Biochemist: The target is small ribosomal subunit protein uS2c from Oltmannsiellopsis viridis: MKVSIEEMVQVGMHFGHQSRKWNPKMAPFIYTERNGIHIIDLIQTHAYLKQVSQFLTESSAAGKTILFVGTKKQASGLIAKVALQCNSPYVNQRWLGGMLTNWKTIQTSIKKLNEFDYQEKTGGFDLLSKQEAAQARKEKARLQKYLGGMKHMTTIPDVVVIVGQPDELNAVAECRRLGIRSVTILDTDCDPSLADLFVPANDDSVASIQLILTEFLRSILNGQQMFSEKQQRGKKTA

The starting nanobody, numbered sequentially, is: QVQLVESGGGLVQPGRSLRLSCAASGYTGIILRMAWYRQAPGKQRELVASIYIFDITSYADSVKGRFTISRDNGKNTVYLQMNSLKPEDTAVYYCNVDGTDYWGQGTQVTVSS

Folding the sequences together gives this model.
């Protein structure tokens, strides 16, 4: 892991929420309070980030699917960009109830989105009336908005990365119900008892979120390289 | 192997500007982060500015509003535009890629009357 504490300080990773908004279960990860704001203990942040990085590398090296989730405005664009860079699925617009726990229904909607993509690519909308084409494009846009990041996901994920836990409690609940491992960025207003693996850190600063997601991306890319090499070596010896 | 070549330093009067550049070569993957560091005589090297793969930047408090980090998407080149230079900015400036242990020779910036 190549992230330094100096880097963490420069992006404001240590700045939590106002003291009155804290979750008391975050107490072990708070270093102090200054000017009414809790300061997160970056020595612990660094240690947890190292452990999470290793877990993500090992998961990717085993060929596991990692889903990125984050809909808050500070994270949603980054979530999509990071996920796409490592060919991973994402949800960055809105978590729809049942996205994982009702996966069979979601798969049907993904198939419909892929059918719309094929029709548009091949000119199939031109064979419809103006009204029918407009309705089809409207439904395609709706499906693309909510499911576009999942359109190549064929099974439920093995790991879910969550940014902005208070905004993603439905995703958290679905992971817990299905026994799916999760990785969460925990700011001072988050509940660590709902998390599996986590990094205690500022989740409101775009720069803080990007530093953490960049390290996650590095870890996943390393694991994907290991997985690819293992598959090639197996082909040679088989 | 990674090679880093910094350039653009010089001797300037306070209030003037310089633009540093750094070309990275030999990197065999996606560069996720590029950064500028500086080291003044008798002091430890400090982080000045970072730019990440999606062009989000961060700055040390001492340079915010005066320095701008940027990159050329096609060339693995990072720049540091330094405006309103102060004597306290006098240092050797180094670039870095992905927090690696590879460092170039650096480029000297001297700000004095």
């Amino acid at each position: 892991m190549k992230v330094s504490i100096e880097e963490m300080v420069q992006v404001g990773m240590h700045f939590g929420h106002q003291s009155r908004k804290w979750n008391p279960k975050m107490a072990p990860f708070i270093y102090t309070e200054r000017n009414g704001i809790h300061i997160i203990d970056l020595i612990q942040t660094h240690a947890y980030l190292k452990q999470v990085s290793q877990f993500l590398t090992e998961s990717s090296a085993a060929g596991k699917t990692i889903l990125f989730v984050g809909t808050k405005k500070q994270a949603s664009g980054l979530i999509a960009k990071v996920a796409l860079q490592c060919n991973s699925p994402y949800v960055n617009q809105r978590w729809l109830g049942g996205m994982l726990t009702n996966w069979k229904t979601i798969q049907t909607s993904i198939k419909k989105l892929n059918e719309f993509d094929y029709q548009e690519k091949t000119g199939g909308f031109d064979l419809l009336s103006k009204q029918e084409a407009a309705q089809a494009r409207k439904e395609k846009a709706r499906l693309q908005k909510y499911l576009g990041g999942m359109k190549h996901m064929t099974t439920i994920p093995d790991v879910v990365v969550i940014v902005g836990q208070p905004d993603e409690l439905n995703a958290v609940a679905e992971c817990r119900r299905l026994g799916i491992r999760s990785v969460t960025i925990l700011d001072t207003d988050c509940d660590p008892s709902l998390a599996d693996l986590f990094v205690p850190a500022n989740d409101d600063s775009v720069a803080s979120i990007q530093l953490i997601l960049t390290e996650f991306l590095r870890s996943i890319l390393n694991g994907q390289q290991m997985f690819s090499e293992k598959q090639q070596r197996g082909k040679k010896t088989a | 192997q990674v090679q880093l070549v910094e350039s653009g330093g010089g001797l300037v009067q306070p209030g003037r500007s310089l633009r540093l550049s750094c070309a990275a070569s030999g990197y065999t993957g996606i560069i996720l982060r590029m950064a500028w560091y500086r080291q003044a005589p008798g002091k430890q090297r400090e982080l000045v500015a970072s730019i990440y793969i999606f062009d989000i930047t961060s700055y040390a408090d001492s340079v915010k509003g005066r320095f701008t980090i940027s990159r050329d998407n096609g060339k693995n080149t990072v720049y540091l535009q330094m405006n309103s230079l102060k004597p306290e900015d006098t240092a050797v400036y180094y670039c870095n890629v992905d927090g690696t242990d590879y460092w170039g020779q650096g480029t000297q910036v001297t700000v004095s009357s």

Structural biologist: Every complex here is a model, and every binding outcome is predicted from it rather than measured.

Biochemist: What does the first trial, Asp55→Gly + Ile56→Leu in the binder's CDR2, do?

Structural biologist: The variant is expected to be a stronger binder and becomes the template. Asp55 had no stable contact, whereas the backbones of Gly55 and Leu56 both hydrogen-bond to target Gln210. Leu56 trades target Leu78 for Val11 and Leu211, keeping Ala207. Flexible glycine may help seat leucine against this hydrophobic patch.

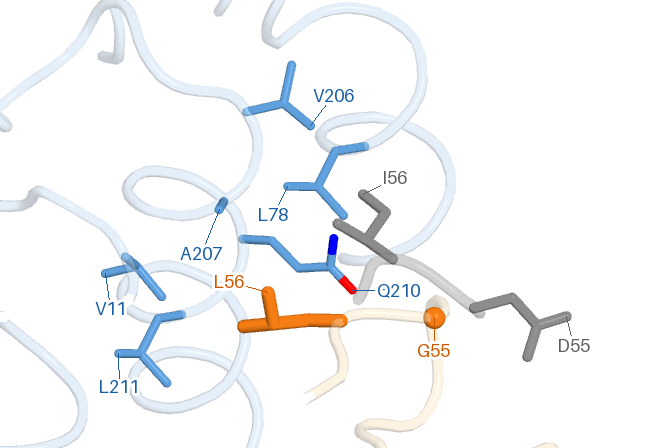
Ile56→Leu and Asp55→Gly (old side chains gray, new orange) near target Val11, Ala207, Gln210 and Leu211 (blue). Here and below, any dashes link polar atoms that lie close in one sampled model; the text goes by what most predictions agree on, which may be fewer bonds.

Biochemist: And Leu32→Gln + Leu56→Tyr + Ser58→His?

Structural biologist: This should be a far weaker binder, and no reliable pose emerges. In the template, CDR1's Leu32 rests against target Thr214, Leu217 and Arg218, and Ser58 hydrogen-bonds to target Gln10. Polar glutamine may suit that helix face poorly, or tyrosine may crowd Leu56's site.

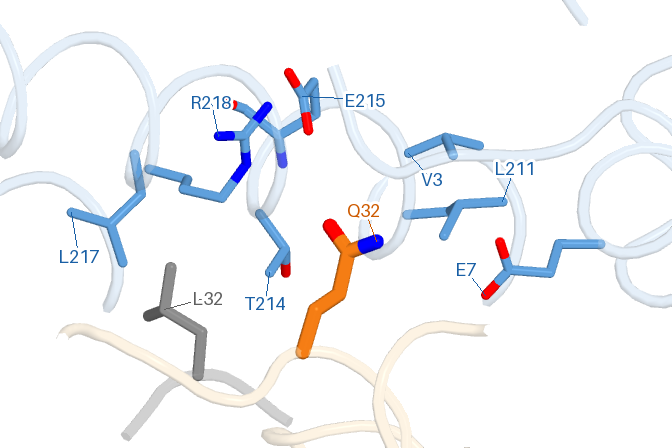
Leu32→Gln with target Thr214, Leu217 and Arg218.

Biochemist: What about Phe54→Ile + Gly55→Asp + Leu56→Phe?

Structural biologist: A much weaker binder is predicted, again without a trustworthy placement. These consecutive CDR2 mutations remove the ring lying against target Lys81, Val82 and Leu217 and alter both residues bonded to Gln210. Any of them could be responsible.

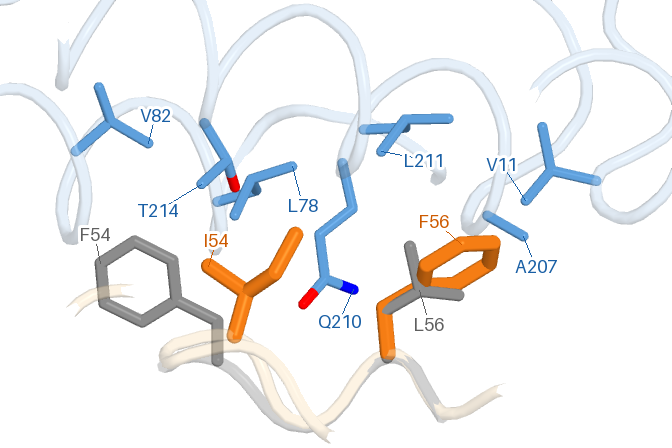
Phe54→Ile and Leu56→Phe, overlaid on the template's pose, near target Val11, Val82 and Gln210.

Biochemist: How does Gly29→Lys + Ile30→Leu + Ser58→Ile fare?

Structural biologist: It is expected to bind more strongly and replaces the template. Ile58 exchanges serine's hydrogen bond for packing against target Glu7, Gln10 and Val11, plausibly burying more surface. In CDR1, Lys29 only grazes target Asn222, while Leu30 keeps target Gln85 but loses Leu221.

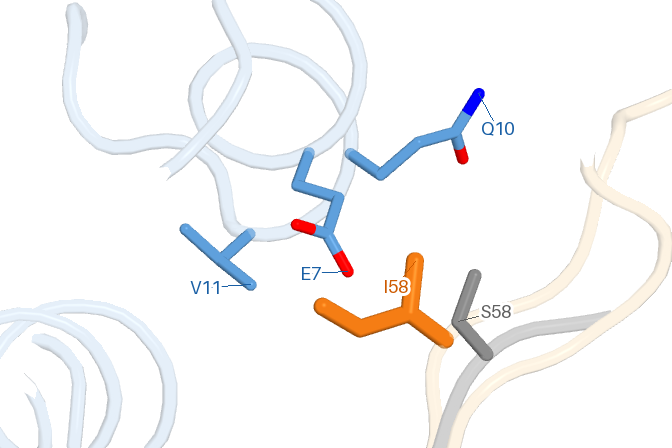
Ser58→Ile with target Glu7, Gln10 and Val11.

Biochemist: What happens with Thr57→Ala + Gly99→Lys?

Structural biologist: We get a stronger predicted binder, and both mutations join the template. CDR2 position 57 makes no lasting contact either way. In CDR3, where glycine made none, Lys99 forms a salt bridge with target Glu7 and a hydrogen bond to the target's Lys2 backbone. That probably outweighs losses elsewhere, including binder Asp98's salt bridge to target Arg218.

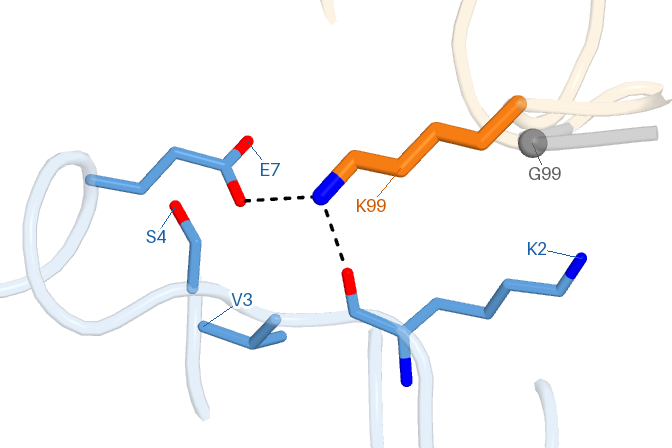
Gly99→Lys with target Lys2 and Glu7.

Biochemist: And Arg33→Tyr + Ile58→Ser + Lys99→Phe?

Structural biologist: Expect a far weaker binder. CDR1's Arg33 and CDR3's Lys99 both formed salt bridges with target Glu7. Now Tyr33 has no stable partner and Phe99 just leans on target Lys2, leaving the acid without either countercharge. Ser58 regains its Gln10 bond at the expense of isoleucine's packing.

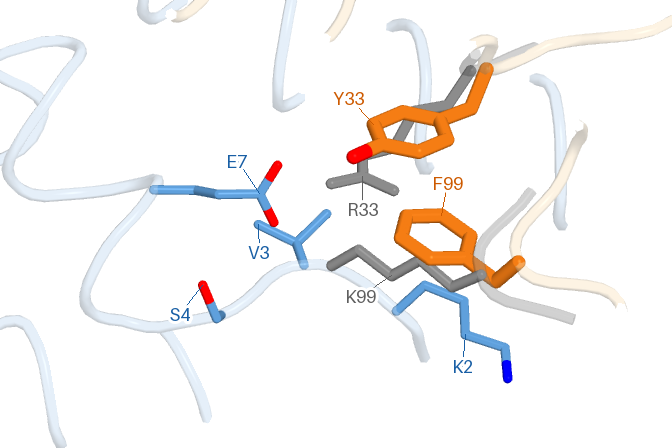
Lys99→Phe and Arg33→Tyr with target Lys2 and Glu7.

Biochemist: What comes of Tyr52→Thr + Leu56→Arg?

Structural biologist: The prediction is a much weaker binder with no dependable pose. CDR2's Tyr52 hydrogen-bonded to target Glu7 while covering Leu211 and Thr214. Threonine is probably too short to do both, and arginine would bring charge into Leu56's largely nonpolar site.

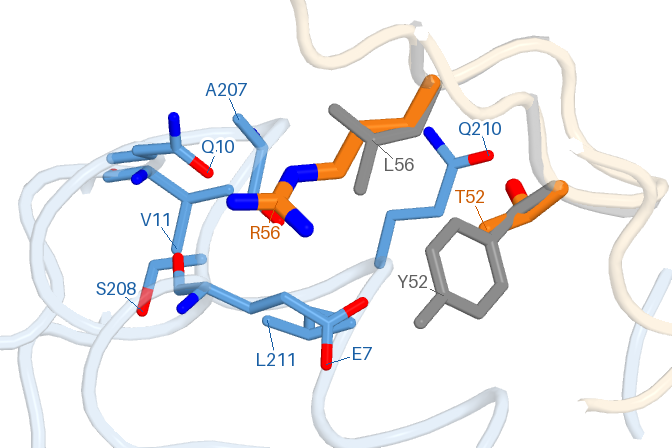
Leu56→Arg and Tyr52→Thr, overlaid on the template's pose, near target Glu7, Val11 and Leu211.

Biochemist: What about Lys29→Leu + Ile58→Tyr?

Structural biologist: This variant is expected to be a weaker binder. Leu29 settles against target Gln225, which lysine only brushed, but Tyr58 keeps just Gln10, losing Glu7 and Val11. That reduced coverage is the likelier cause.

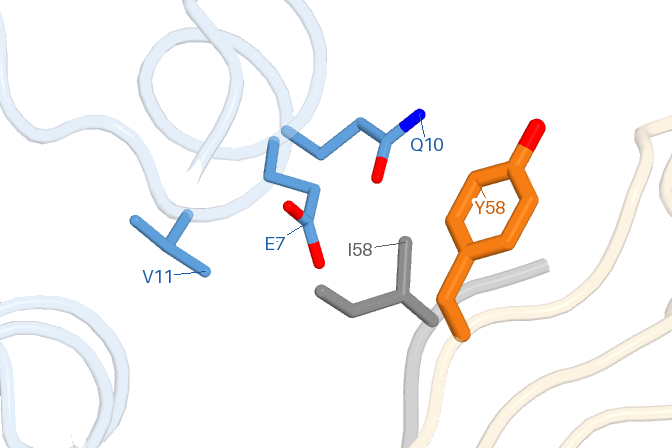
Ile58→Tyr with target Glu7, Gln10 and Val11.

Biochemist: And Arg33→Tyr + Lys99→Gly?

Structural biologist: A weaker binder is predicted. Both salt bridges disappear, with Tyr33 merely skimming target Glu7 and Gly99 skimming Lys2. The decline is smaller than in the earlier Tyr33 trial, perhaps because Ile58 stays, though position 99 differs too.

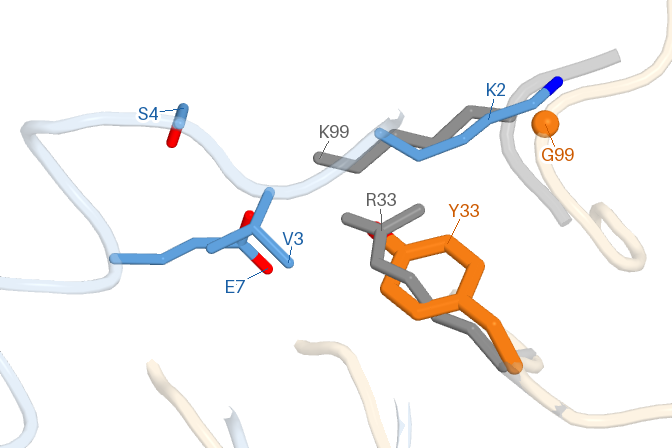
Lys99→Gly and Arg33→Tyr with target Lys2 and Glu7.

Biochemist: How about Arg33→Ile + Phe54→Leu?

Structural biologist: That should be a far weaker binder. Ile33 cannot replace the salt bridge. Leu54 holds target Lys81 and Val82 and adds Gln210, but loses Leu78, Gln85 and Leu217, suggesting that spanning these two helices takes a broad ring.

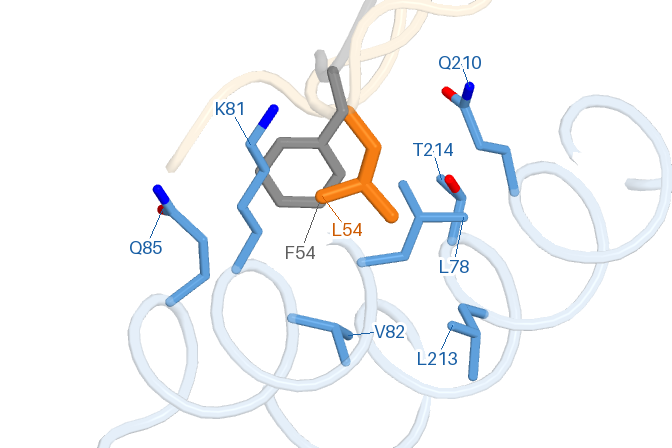
Phe54→Leu with target Leu78, Lys81, Val82 and Gln85.

Biochemist: What does Tyr59→Ile + Asp98→Gly do?

Structural biologist: It yields a much weaker predicted binder. Position 59 in CDR2 hardly reaches target Gln10 either way. Gly98 loses the backbone hydrogen bond to target Lys2, and binder Phe54 slips off Leu78. Glycine might loosen CDR3, but the contacts don't fully explain so large a drop.

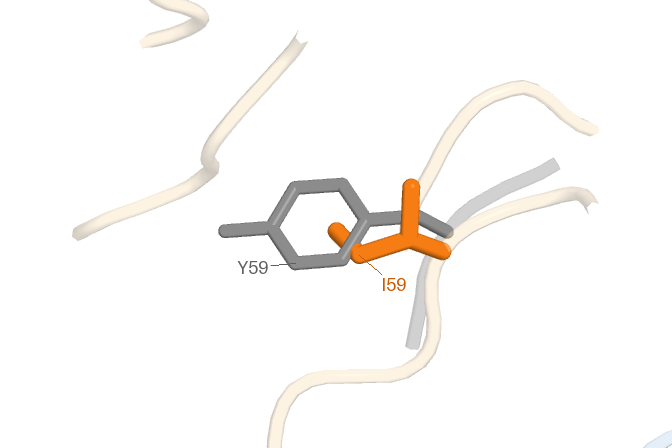
Tyr59→Ile, with no target residue close enough to draw.

Biochemist: And Lys29→Leu + Ile58→Asp + Asp98→Trp?

Structural biologist: Predicted binding is far weaker, and the pose is uncertain. Asp58 would replace isoleucine's packing with a negative charge beside target Glu7, probably repelling it. Bulky Trp98 may also disturb the Lys2 contact, while position 29 had little to lose.

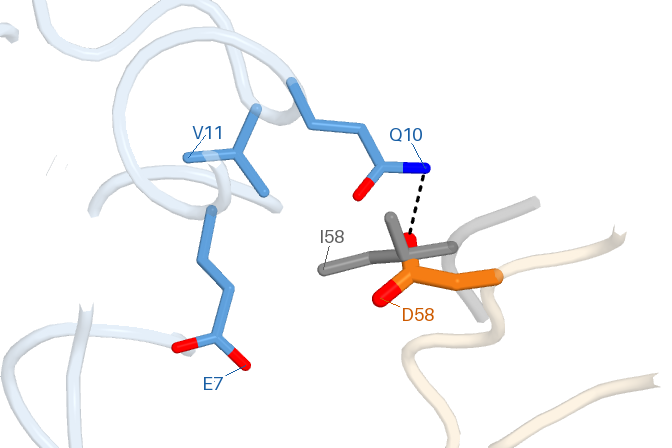
Ile58→Asp with target Glu7, Gln10 and Val11.

Biochemist: What about Arg33→Leu + Ile58→Phe + Lys99→Arg?

Structural biologist: It is expected to bind about equally well, so the template stays. Arg99 preserves lysine's bonds to target Glu7 and Lys2, and Phe58 covers the same residues as isoleucine. Leu33 gives up its salt bridge, but it, Arg99 and Tyr52 all pick up target Met1, which may compensate.

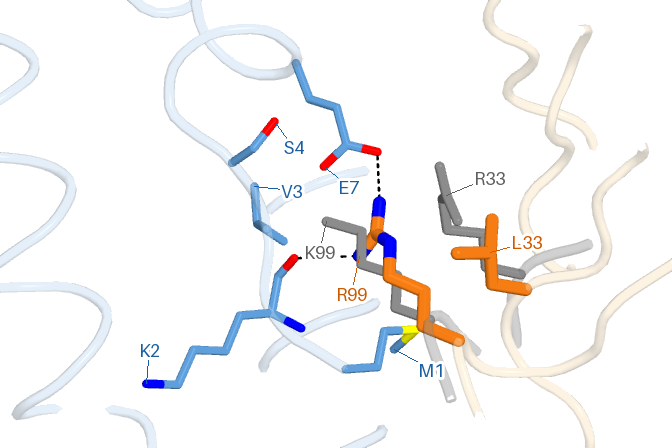
Lys99→Arg and Arg33→Leu with target Met1, Lys2 and Glu7.

Biochemist: How does Lys29→Asn + Lys99→Asn turn out?

Structural biologist: It comes out as a weaker predicted binder. Position 29 remains marginal. Asn99 keeps the hydrogen bond to the target's Lys2 backbone but not the Glu7 salt bridge, which suggests the charge itself matters.

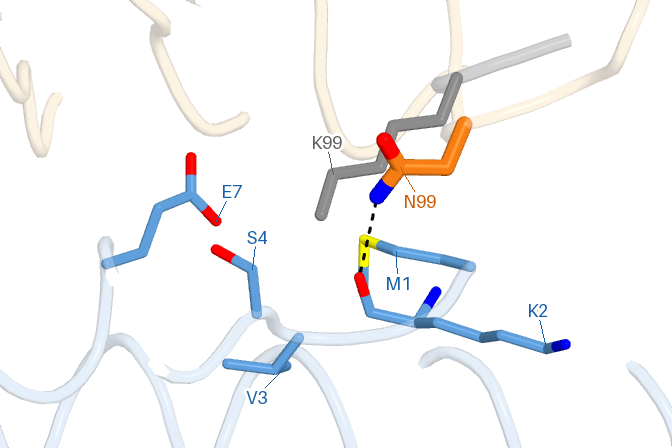
Lys99→Asn with target Lys2 and Glu7.

Biochemist: And Lys29→Tyr + Leu56→Ile + Lys99→Glu?

Structural biologist: Expect a weaker binder. Tyr29 finds no steady partner, and Ile56 loses target Val11 and Leu211, perhaps because it branches closer to the backbone. Glu99 forfeits both of lysine's bonds and places an acid near target Glu7.

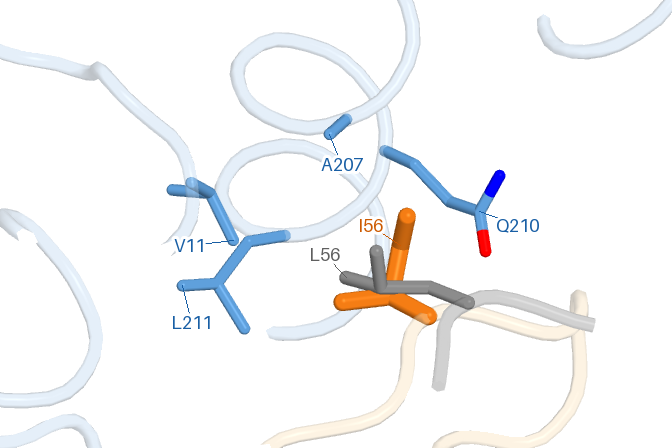
Leu56→Ile with target Val11, Ala207, Gln210 and Leu211.

Biochemist: What happens with Lys29→Arg + Lys99→Tyr?

Structural biologist: The models point to a weaker binder. Arg29 gains a hydrogen bond to target Asn222, and Tyr99 lies along target Lys2, Val3 and Glu7, hydrogen-bonding to the last. These neutral contacts apparently cannot replace lysine's salt bridge and bond to the target backbone.

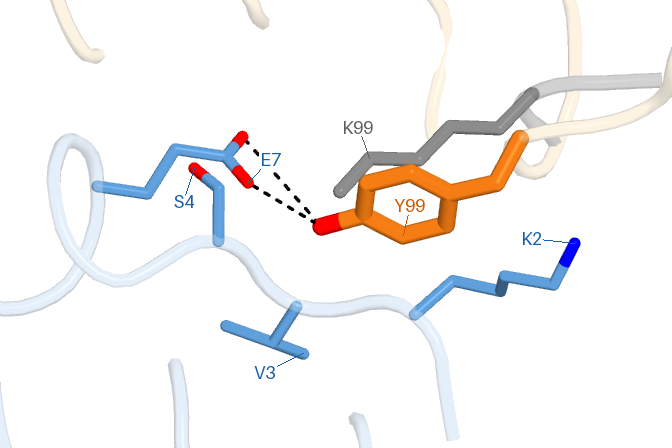
Lys99→Tyr with target Lys2, Val3 and Glu7.

Biochemist: And Leu32→Val + Tyr52→Thr + Tyr59→Arg?

Structural biologist: A far weaker binder is expected. Val32 keeps leucine's partners, and Arg59 stays peripheral. Thr52 loses target Glu7 and Leu211 and bonds to Gln210 instead, while binder Gly55 loses Gln210 and Leu56 loses Val11. Removing the tyrosine at 52 plausibly unsettles CDR2.

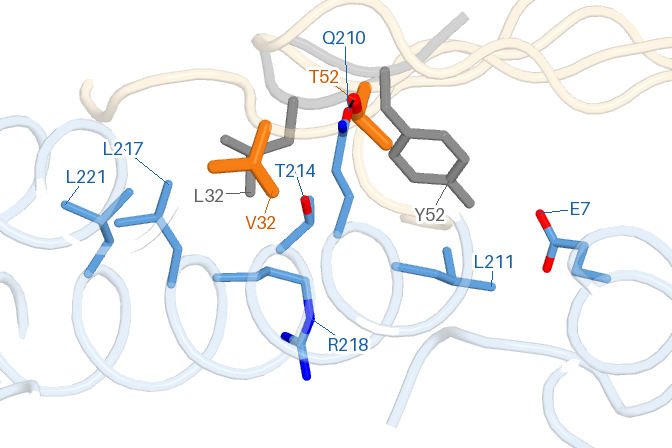
Leu32→Val and Tyr52→Thr with target Glu7, Gln210, Leu211 and Thr214.

Biochemist: Which design is best overall?

Structural biologist: The template carrying Gly29→Lys + Ile30→Leu + Asp55→Gly + Ile56→Leu + Thr57→Ala + Ser58→Ile + Gly99→Lys. It has a confidently modeled interface and is expected to be a far stronger binder than the start: QVQLVESGGGLVQPGRSLRLSCAASGYTKLILRMAWYRQAPGKQRELVASIYIFGLAIYADSVKGRFTISRDNGKNTVYLQMNSLKPEDTAVYYCNVDKTDYWGQGTQVTVSS

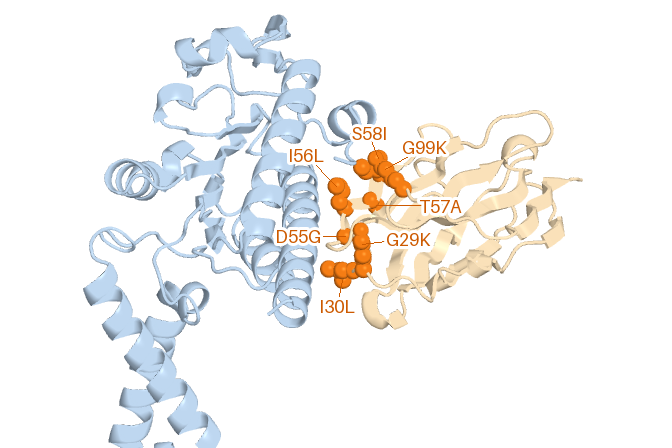
The final complex, target pale blue and binder pale orange, with side chains that differ from the start as orange spheres.

Biochemist: So what does this target want from a binder?

Structural biologist: No mutation was tried alone, so individual roles are inferred. The predictions favor hydrophobic coverage of the target's helices: Leu32 on Thr214, Leu217 and Arg218, Phe54 across Leu78, Val82 and Leu217, Leu56 between Val11 and Leu211, and isoleucine or phenylalanine at 58 over Val11. They also favor Gly55 and Leu56 bonding to target Gln210 through their backbones, and Asp98 doing so to target Lys2.

Target Glu7 is best met by Tyr52's hydrogen bond and by lysine or arginine at 99. Binder Arg33 adds another salt bridge, though it appears replaceable alongside other changes. The predictions argue against shrinking Tyr52 or Phe54, putting bulk or charge at 56, placing acids at 58 or 99, and leaving target Glu7 without a positive partner.